# Side-chain variants of a minibinder against a clan AA aspartic protease

The target was a bacterial clan AA aspartic protease.

Target sequence: MIHGNVFGLQAQINLIICLSEPANIEIECVVDTGFEGFLTLPPVVITELGLPYIARIDANLADNSSIGVNVHLATILWQGIEREVAVLAMGSRPLIGTALLADYHLSIDFCDGGTVIVDDIL

Starting binder sequence: IRLRLTREQKFQLALGILRHLAARHPATADERALAASDGLGTDAEFEILRRFLRRRYGDRPPFNFDQ

Predicted complex (target, then binder):
């Protein structure tokens, strides 16, 4: 089970990124069900964390344009398990996408301080 | 945002993960061969990636390649 809160009508979760040095860090991420991937991070954050490059893709946006996006690898702690995930280097805020939410239940109370929960489907 | 991934983009993401892990951890013969290849996106290569993701993520695979 993962807990977070709504702030400014955005569902936010703190994500642990596992690093060998200096130490694991927490990054505040916005849950975005419109993103069909694992995680986005701003490129400057990827550089600061030293995340290894693994691929480049052309991402299609809502207006039918495309942009080239570098992809990096991160190890995260997700639901108490270390998982290797593909991180798209884009945007100004970290986003959690549907690849991490797959087969989980997501509950969001959309009010200030409202509860965000990601847990098992019962 | 509105960002959907094509079948080919899902292939490239999964292959990138496989290549990274195969360099650092034990891998099956099929996984090692795919990691060393150009990754052409054949049906056989998708099947190797599907098995890899199942082995890595269990019952919660991140992608459905059949769409």
């Amino acid at each position: 089970m993962i807990h977070g809160n709504v702030f400014g009508l955005q569902a936010q979760i703190n994500l642990i990124i596992c690093l060998s040095e200096p130490a694991n860090i927490e990054i505040e991420c916005v849950v975005d069900t419109g993103f069909e991937g694992f995680l986005t991070l701003p490129p400057v954050v990827i550089t600061e964390l030293g995340l290894p490059y693994i691929a480049r893709i052309d991402a299609n946006l809502a207006d039918n344009s495309s942009i080239g996006v570098n992809v990096h690898l991160a190890t995260i702690l997700w639901q108490g398990i270390e998982r290797e995930v593909a991180v798209l280097a884009m945007g100004s805020r970290p986003l959690i996408g549907t690849a991490l939410l797959a087969d989980y239940h997501l509950s969001i109370d959309f009010c200030d301080g409202g509860t965000v929960i990601v847990d098992d489907i019962l | 945002i509105r960002l959907r991934l094509t079948r080919e983009q899902k292939f490239q993401l999964a292959l990138g993960i496989l290549r990274h892990l195969a360099a650092r951890h034990p891998a099956t013969a099929d996984e090692r061969a795919l990691a060393a290849s150009d990754g052409l996106g054949t049906d056989a290569e998708f099947e190797i990636l599907r098995r890899f993701l199942r082995r890595r993520y269990g019952d919660r695979p991140p992608f459905n390649f059949d769409q």

All structures and effects on binding described here were computed, not measured in a laboratory.

## R60→K

The predicted effect of R60→K was essentially no change in binding. In this binder loop, lysine reproduced arginine's salt bridge to target D120, its hydrogen bond to the D103 backbone and its packing against D103 and Y104. Either long, positive side chain apparently served, and the starting design remained the baseline.

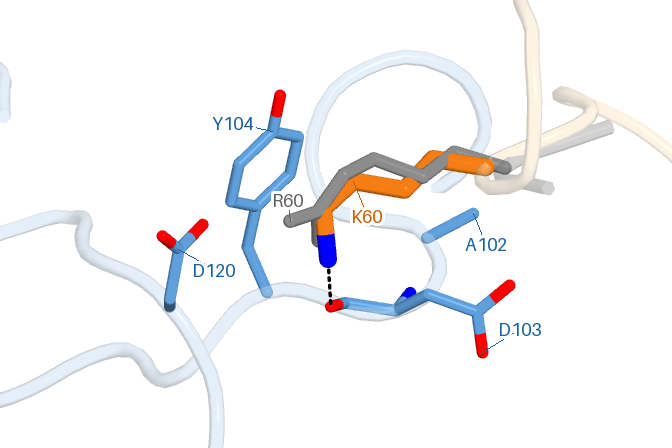
R60→K beside target A102, D103, Y104 and D120, with the old side chain gray, the new one orange and target residues blue. In every panel, a dashed line is a polar contact in that particular model; the discussion ignores those that don't recur across predictions.

## R2→K

With R2→K in the binder, the computed verdict was steady binding. Lysine rested against target A62 as arginine had, suggesting that this position in the N-terminal loop had no special need for a guanidinium group.

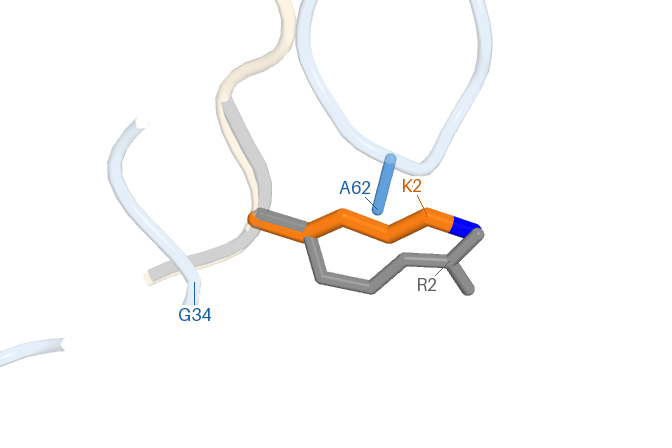
R2→K near target G34 and A62.

## R56→E

When R56→E was introduced into the baseline, predicted binding declined. From the binder's third helix, arginine had formed a salt bridge with target E84 and a hydrogen bond to the E82 backbone. Glutamate lost both and brought a negative charge close to E84, a likely source of repulsion. A new salt bridge from binder R24 to E84 did not compensate.

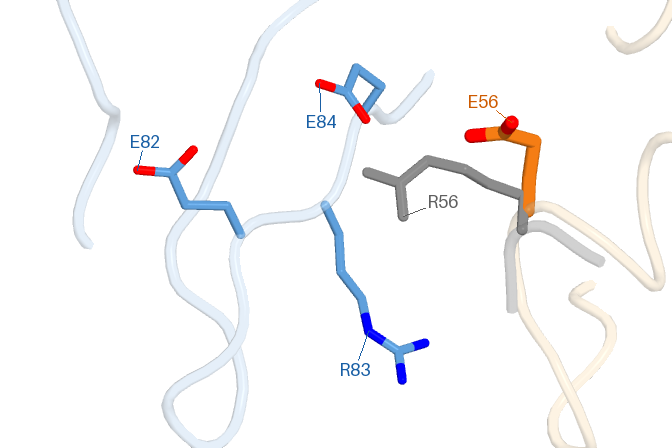
R56→E with target E82, R83 and E84.

## I17→R

After I17→R, the binder was expected to bind far more loosely. Isoleucine, in the first helix, had nestled among target F38, L73, V85 and A86. The variant could not be placed reliably on the target, so its contacts were unknown. A long, charged side chain was presumably costly to bury against this nonpolar patch.

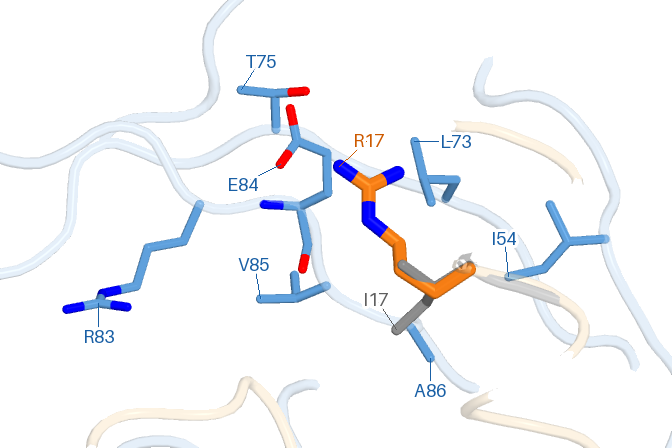
I17→R laid onto the baseline pose, among target I54, L73, T75 and R83 to A86.

## G16→K

According to the model, G16→K probably left affinity unaltered. Glycine in the first helix had only grazed target I54, whereas lysine lay against I54 and A55. The pose shifted, and binder I1 traded contacts with target D32 and L95 for others with G34, E36 and M90. The rearrangement brought no evident net benefit, and the mutation was not kept.

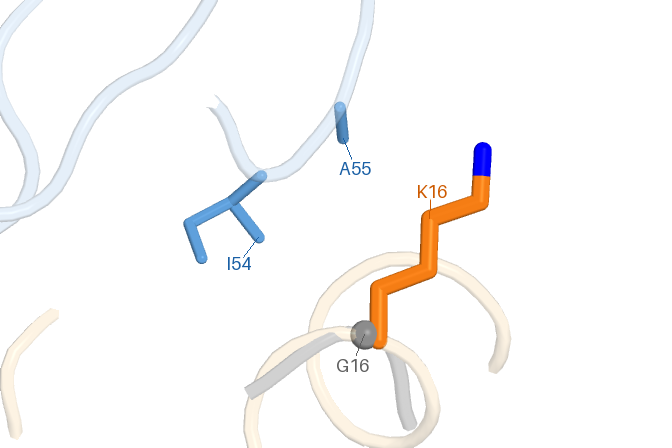
G16→K beside target I54 and A55, with the old binder laid onto the new pose.

## P62→F

Put simply, P62→F was predicted to make the binder hold less tightly. Proline in the C-terminal loop had fitted against target F38 and A99, but phenylalanine left that site and only brushed E36. At the binder's other end, I1 and R2 also lost contacts, although L3, L5 and Q9 gained some. Hydrophobicity alone seemed unable to replace proline's compact ring and constrained backbone.

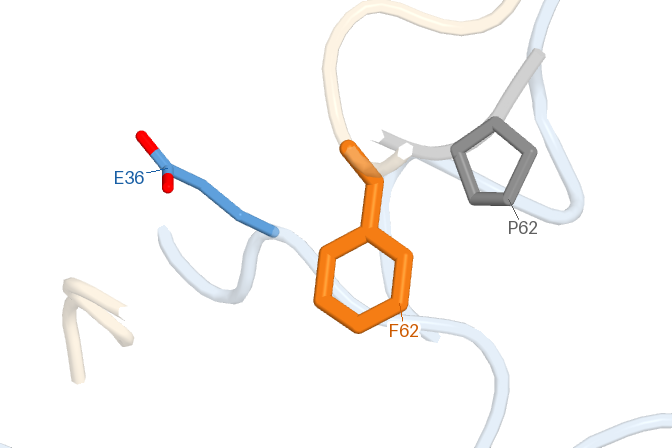
P62→F near target E36, with the old binder superimposed on the new pose.

## G16→I

For G16→I, the prediction was reduced binding. Isoleucine reached target I54 and A55, as lysine had. However, binder K10 lost its salt bridge to target E36, and binder L13 parted from target I57 and A86, while new hydrogen bonds formed elsewhere. A rigid, branched side chain may have been harder to accommodate here than a flexible one.

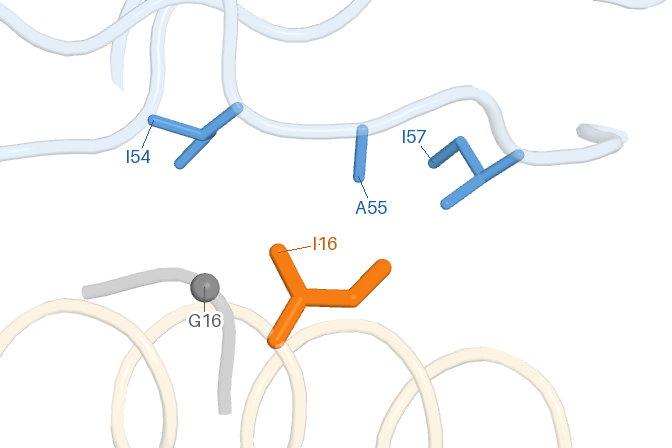
G16→I with target I54, A55 and I57.

## I17→L

The modelled verdict on I17→L was worse binding. Leucine kept the contact with target A86 and added I54, but gave up F38, L73 and V85. Because the two isomers share their size and nonpolar character, the result pointed to shape: isoleucine's branch near the backbone probably suited this patch better.

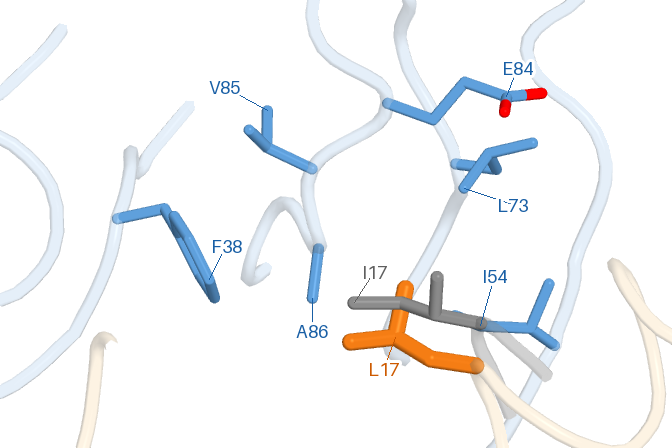
I17→L among target F38, I54, L73, E84, V85 and A86.

## Y57→I

Introducing Y57→I into the baseline weakened computed binding. Tyrosine had extended from the third helix to lean on target F38 and R83 and hydrogen-bond to the E84 backbone. Isoleucine made no lasting contact with the target, plausibly because it lacked both the ring's reach and the hydroxyl group.

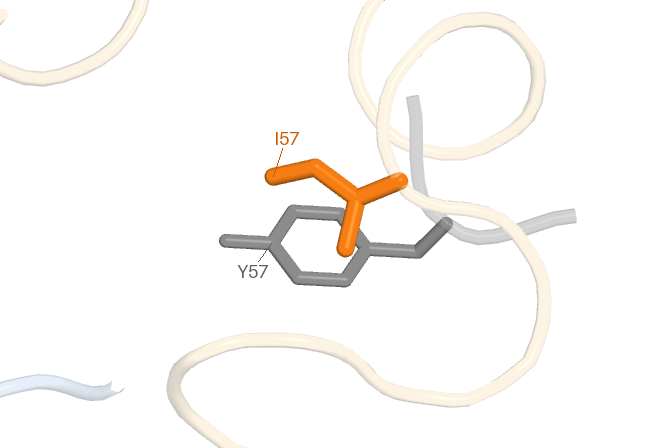
Y57→I with the old binder laid onto the new pose and no target residue close enough to draw.

## P61→A

Following P61→A, the binder was expected to bind much as before. This loop proline had only skimmed target A102 and D103, and alanine stayed at the edge of A102. There was apparently little to lose at this position, and some loss of packing by binder I17 and Y57 carried no clear penalty.

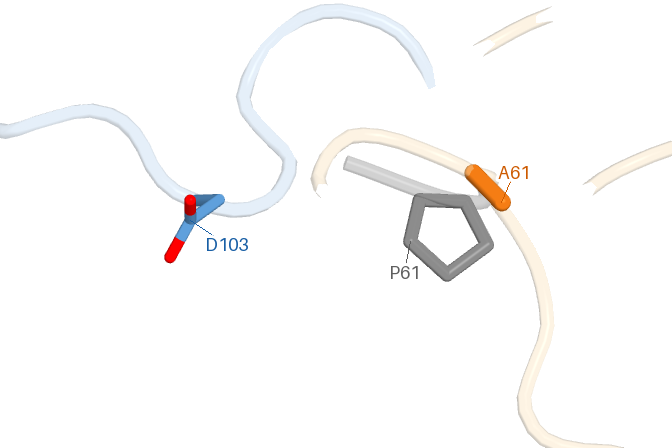
P61→A near target D103.

## P62→E

The model indicated that P62→E lowered affinity greatly. Where proline had sat snugly against target F38 and A99, glutamate made only glancing contact. The pose also shifted, rearranging the contacts of the binder's N-terminus. A carboxylate is costly to strip of water beside nonpolar groups, which may explain why it replaced proline even less successfully than phenylalanine.

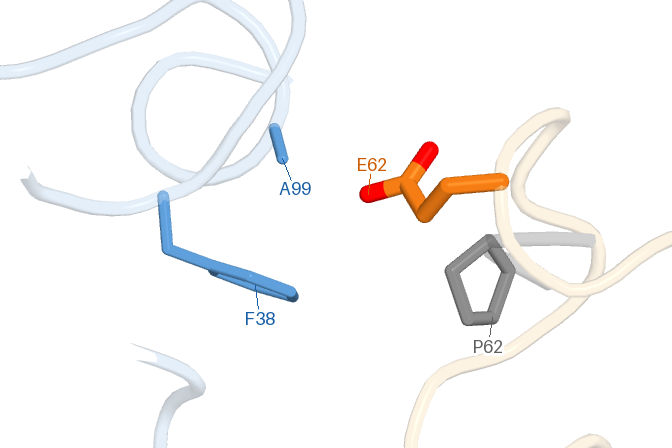
P62→E beside target F38 and A99, with the old binder overlaid on the new pose.

## I1→R

In short, I1→R loosened the binder's predicted grip. The terminal isoleucine had tucked against target F35 and L95 while its backbone hydrogen-bonded to D32. Arginine found no stable contact, and neighboring binder R2 slipped off target A62. Nonpolar packing probably helped to hold this end of the chain in place.

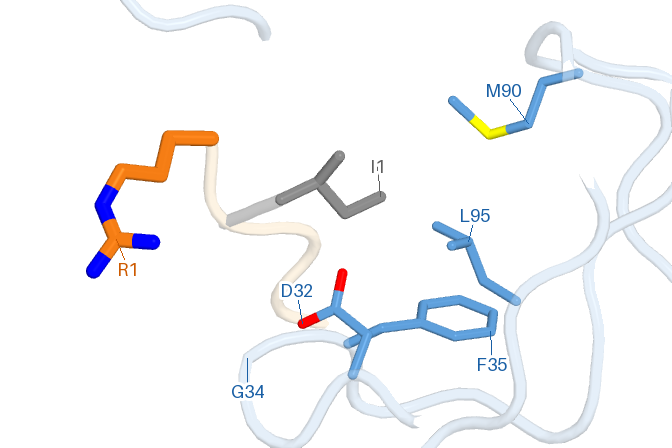
I1→R with target D32, G34, F35, M90 and L95.

## P61→H

The prediction for P61→H was no appreciable effect on binding. Proline's faint contacts with target A102 and D103 disappeared, and histidine established no persistent ones of its own. Some binder packing on target F38 and A99 also lapsed. Together with the alanine variant, this suggested that position 61 was peripheral.

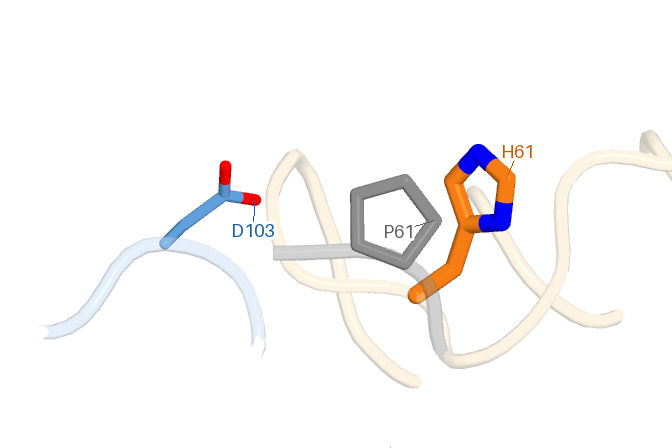
P61→H near target D103.

## G16→S

With G16→S in the binder, modelled binding worsened. Serine settled against target I54, and the binder gained contacts with target A59 and N60, while its I17 lost touch with target V85. These changes did not readily explain the decline. Nor did size alone, since the much larger lysine had been tolerated.

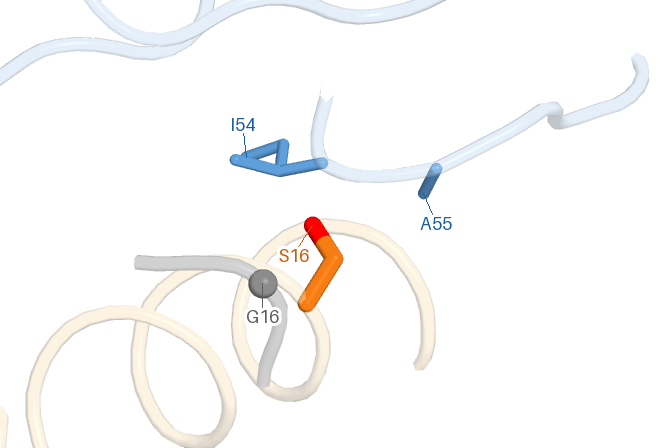
G16→S beside target I54 and A55.

## L13→I

When L13→I entered the baseline, predicted binding improved greatly, and this variant became the new baseline. Leucine in the first helix had contacted target I57, V71, A86 and L88, whereas isoleucine retained only I57. The pose shifted: binder I1 gained backbone hydrogen bonds with target G34 and E36 and packing against M90, while the N-terminus released D32, L95 and A62.

The altered branching may have seated the helix more favorably on the target's strands. The contacts alone did not account for the gain, however, as the same N-terminal rearrangement had accompanied G16→K and P62→E.

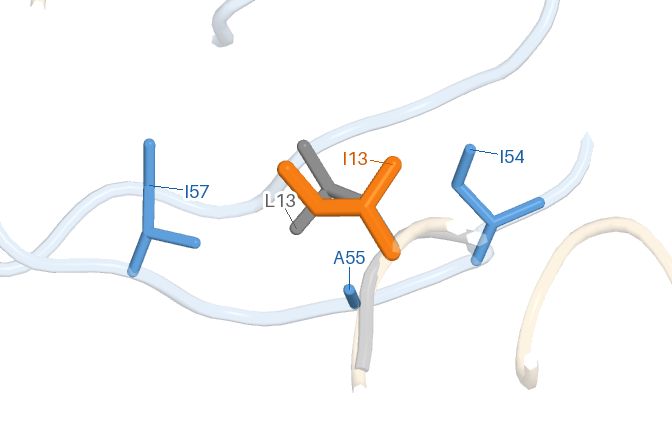
L13→I with target I54, A55 and I57, the old binder laid onto the new pose.

## Q9→A

After Q9→A, the binder was expected to bind more tightly, and the mutation joined L13→I in the baseline. Both glutamine and alanine touched target I57 from the first helix. Alanine favors helices and offered a small nonpolar surface without a polar amide, either of which could have helped. Binder I1 also regained target D32 and L95, and its backbone paired with F35 in place of G34 and E36.

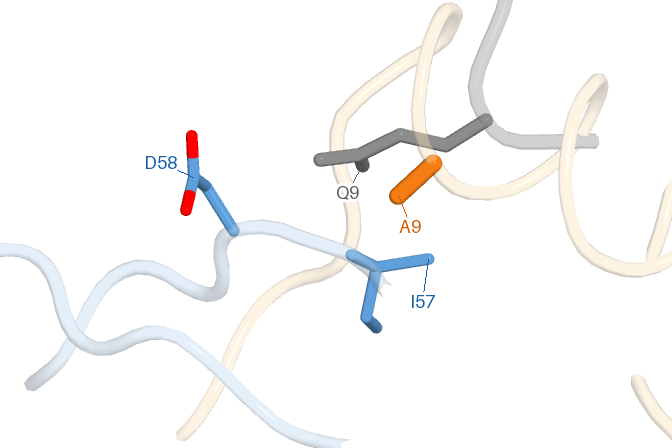
Q9→A beside target I57 and D58.

## Q67→A

By the model's estimate, Q67→A probably did not alter affinity, and it was not carried forward. The C-terminal glutamine had scarcely reached target E36, and alanine had no consistent partner, so this side chain seemed dispensable. Binder N64 gained a hydrogen bond to the target's E36 backbone, while binder I1 lost its backbone pairing with target F35.

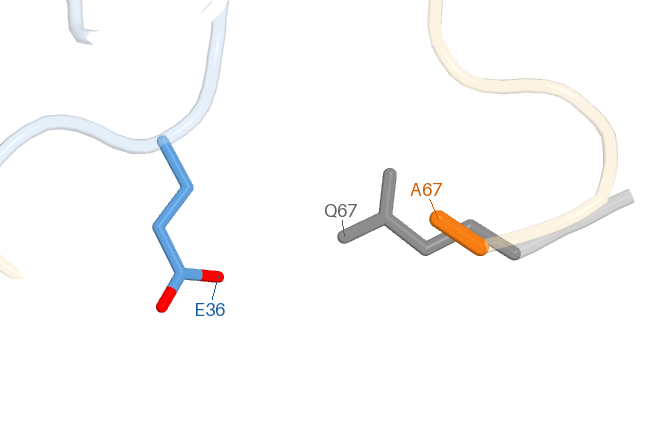
Q67→A near target E36.

## Y57→Q

In plain terms, Y57→Q was predicted to make the binder stick less tightly. In the current baseline, tyrosine both hydrogen-bonded to target E84 and lay against it. Glutamine bonded to the E84 backbone but lost the packing, and the binder's N-terminal contacts were reshuffled. Read alongside the isoleucine variant, this suggested that the position benefited from a broad ring and a polar group together.

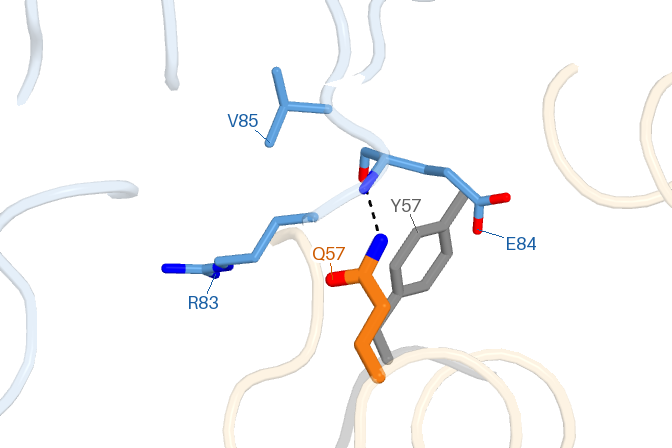
Y57→Q with target R83, E84 and V85, the old binder superimposed on the new pose.

## The resulting design

The best design carried Q9→A + L13→I and was predicted to bind far better than the start, with a confidently modelled interface.

Final binder sequence: IRLRLTREAKFQIALGILRHLAARHPATADERALAASDGLGTDAEFEILRRFLRRRYGDRPPFNFDQ

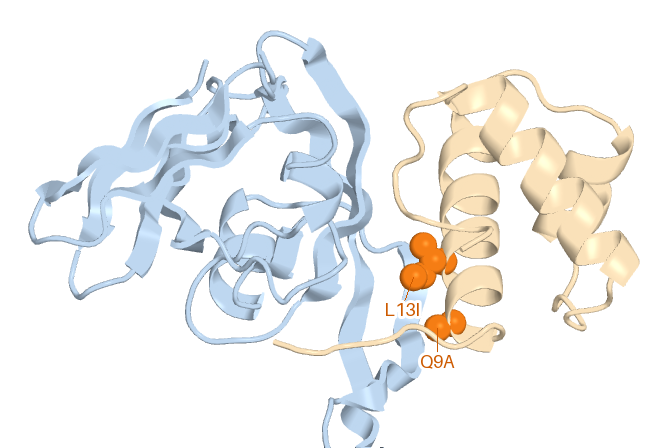
The whole final complex, with the target pale blue, the binder pale orange and the side chains from Q9→A + L13→I as orange spheres.

## What the target wanted from a binder

The predictions favored nonpolar side chains of particular shapes along the binder's first helix. In the final complex, A9 and I13 met target I57, I13 also reached target V71, and binder I17 and H20 lay against target I54. Alanine was preferred to glutamine at position 9, and isoleucine to leucine at both 13 and 17.

Around that core, the predictions favored isoleucine at binder position 1, against target F35, M90 and L95, with backbone hydrogen bonds securing the N-terminal loop. Target E84 was best served by the positive charge of binder R56 and the ring and hydroxyl of Y57. Proline was preferred at binder position 62, although its target partners changed from F38 and A99, in the pose where it was tested, to V85 and A86.

Binder positions 2 and 60 accepted lysine, and 61 and 67 tolerated less conservative changes. The predictions argued against isoleucine or serine at 16, arginine at 1, an acid at 56, loss of the ring at 57 and phenylalanine at 62. Most of all, they disfavored the charged replacements at 17 and 62, where the original side chains had rested on nonpolar target surface.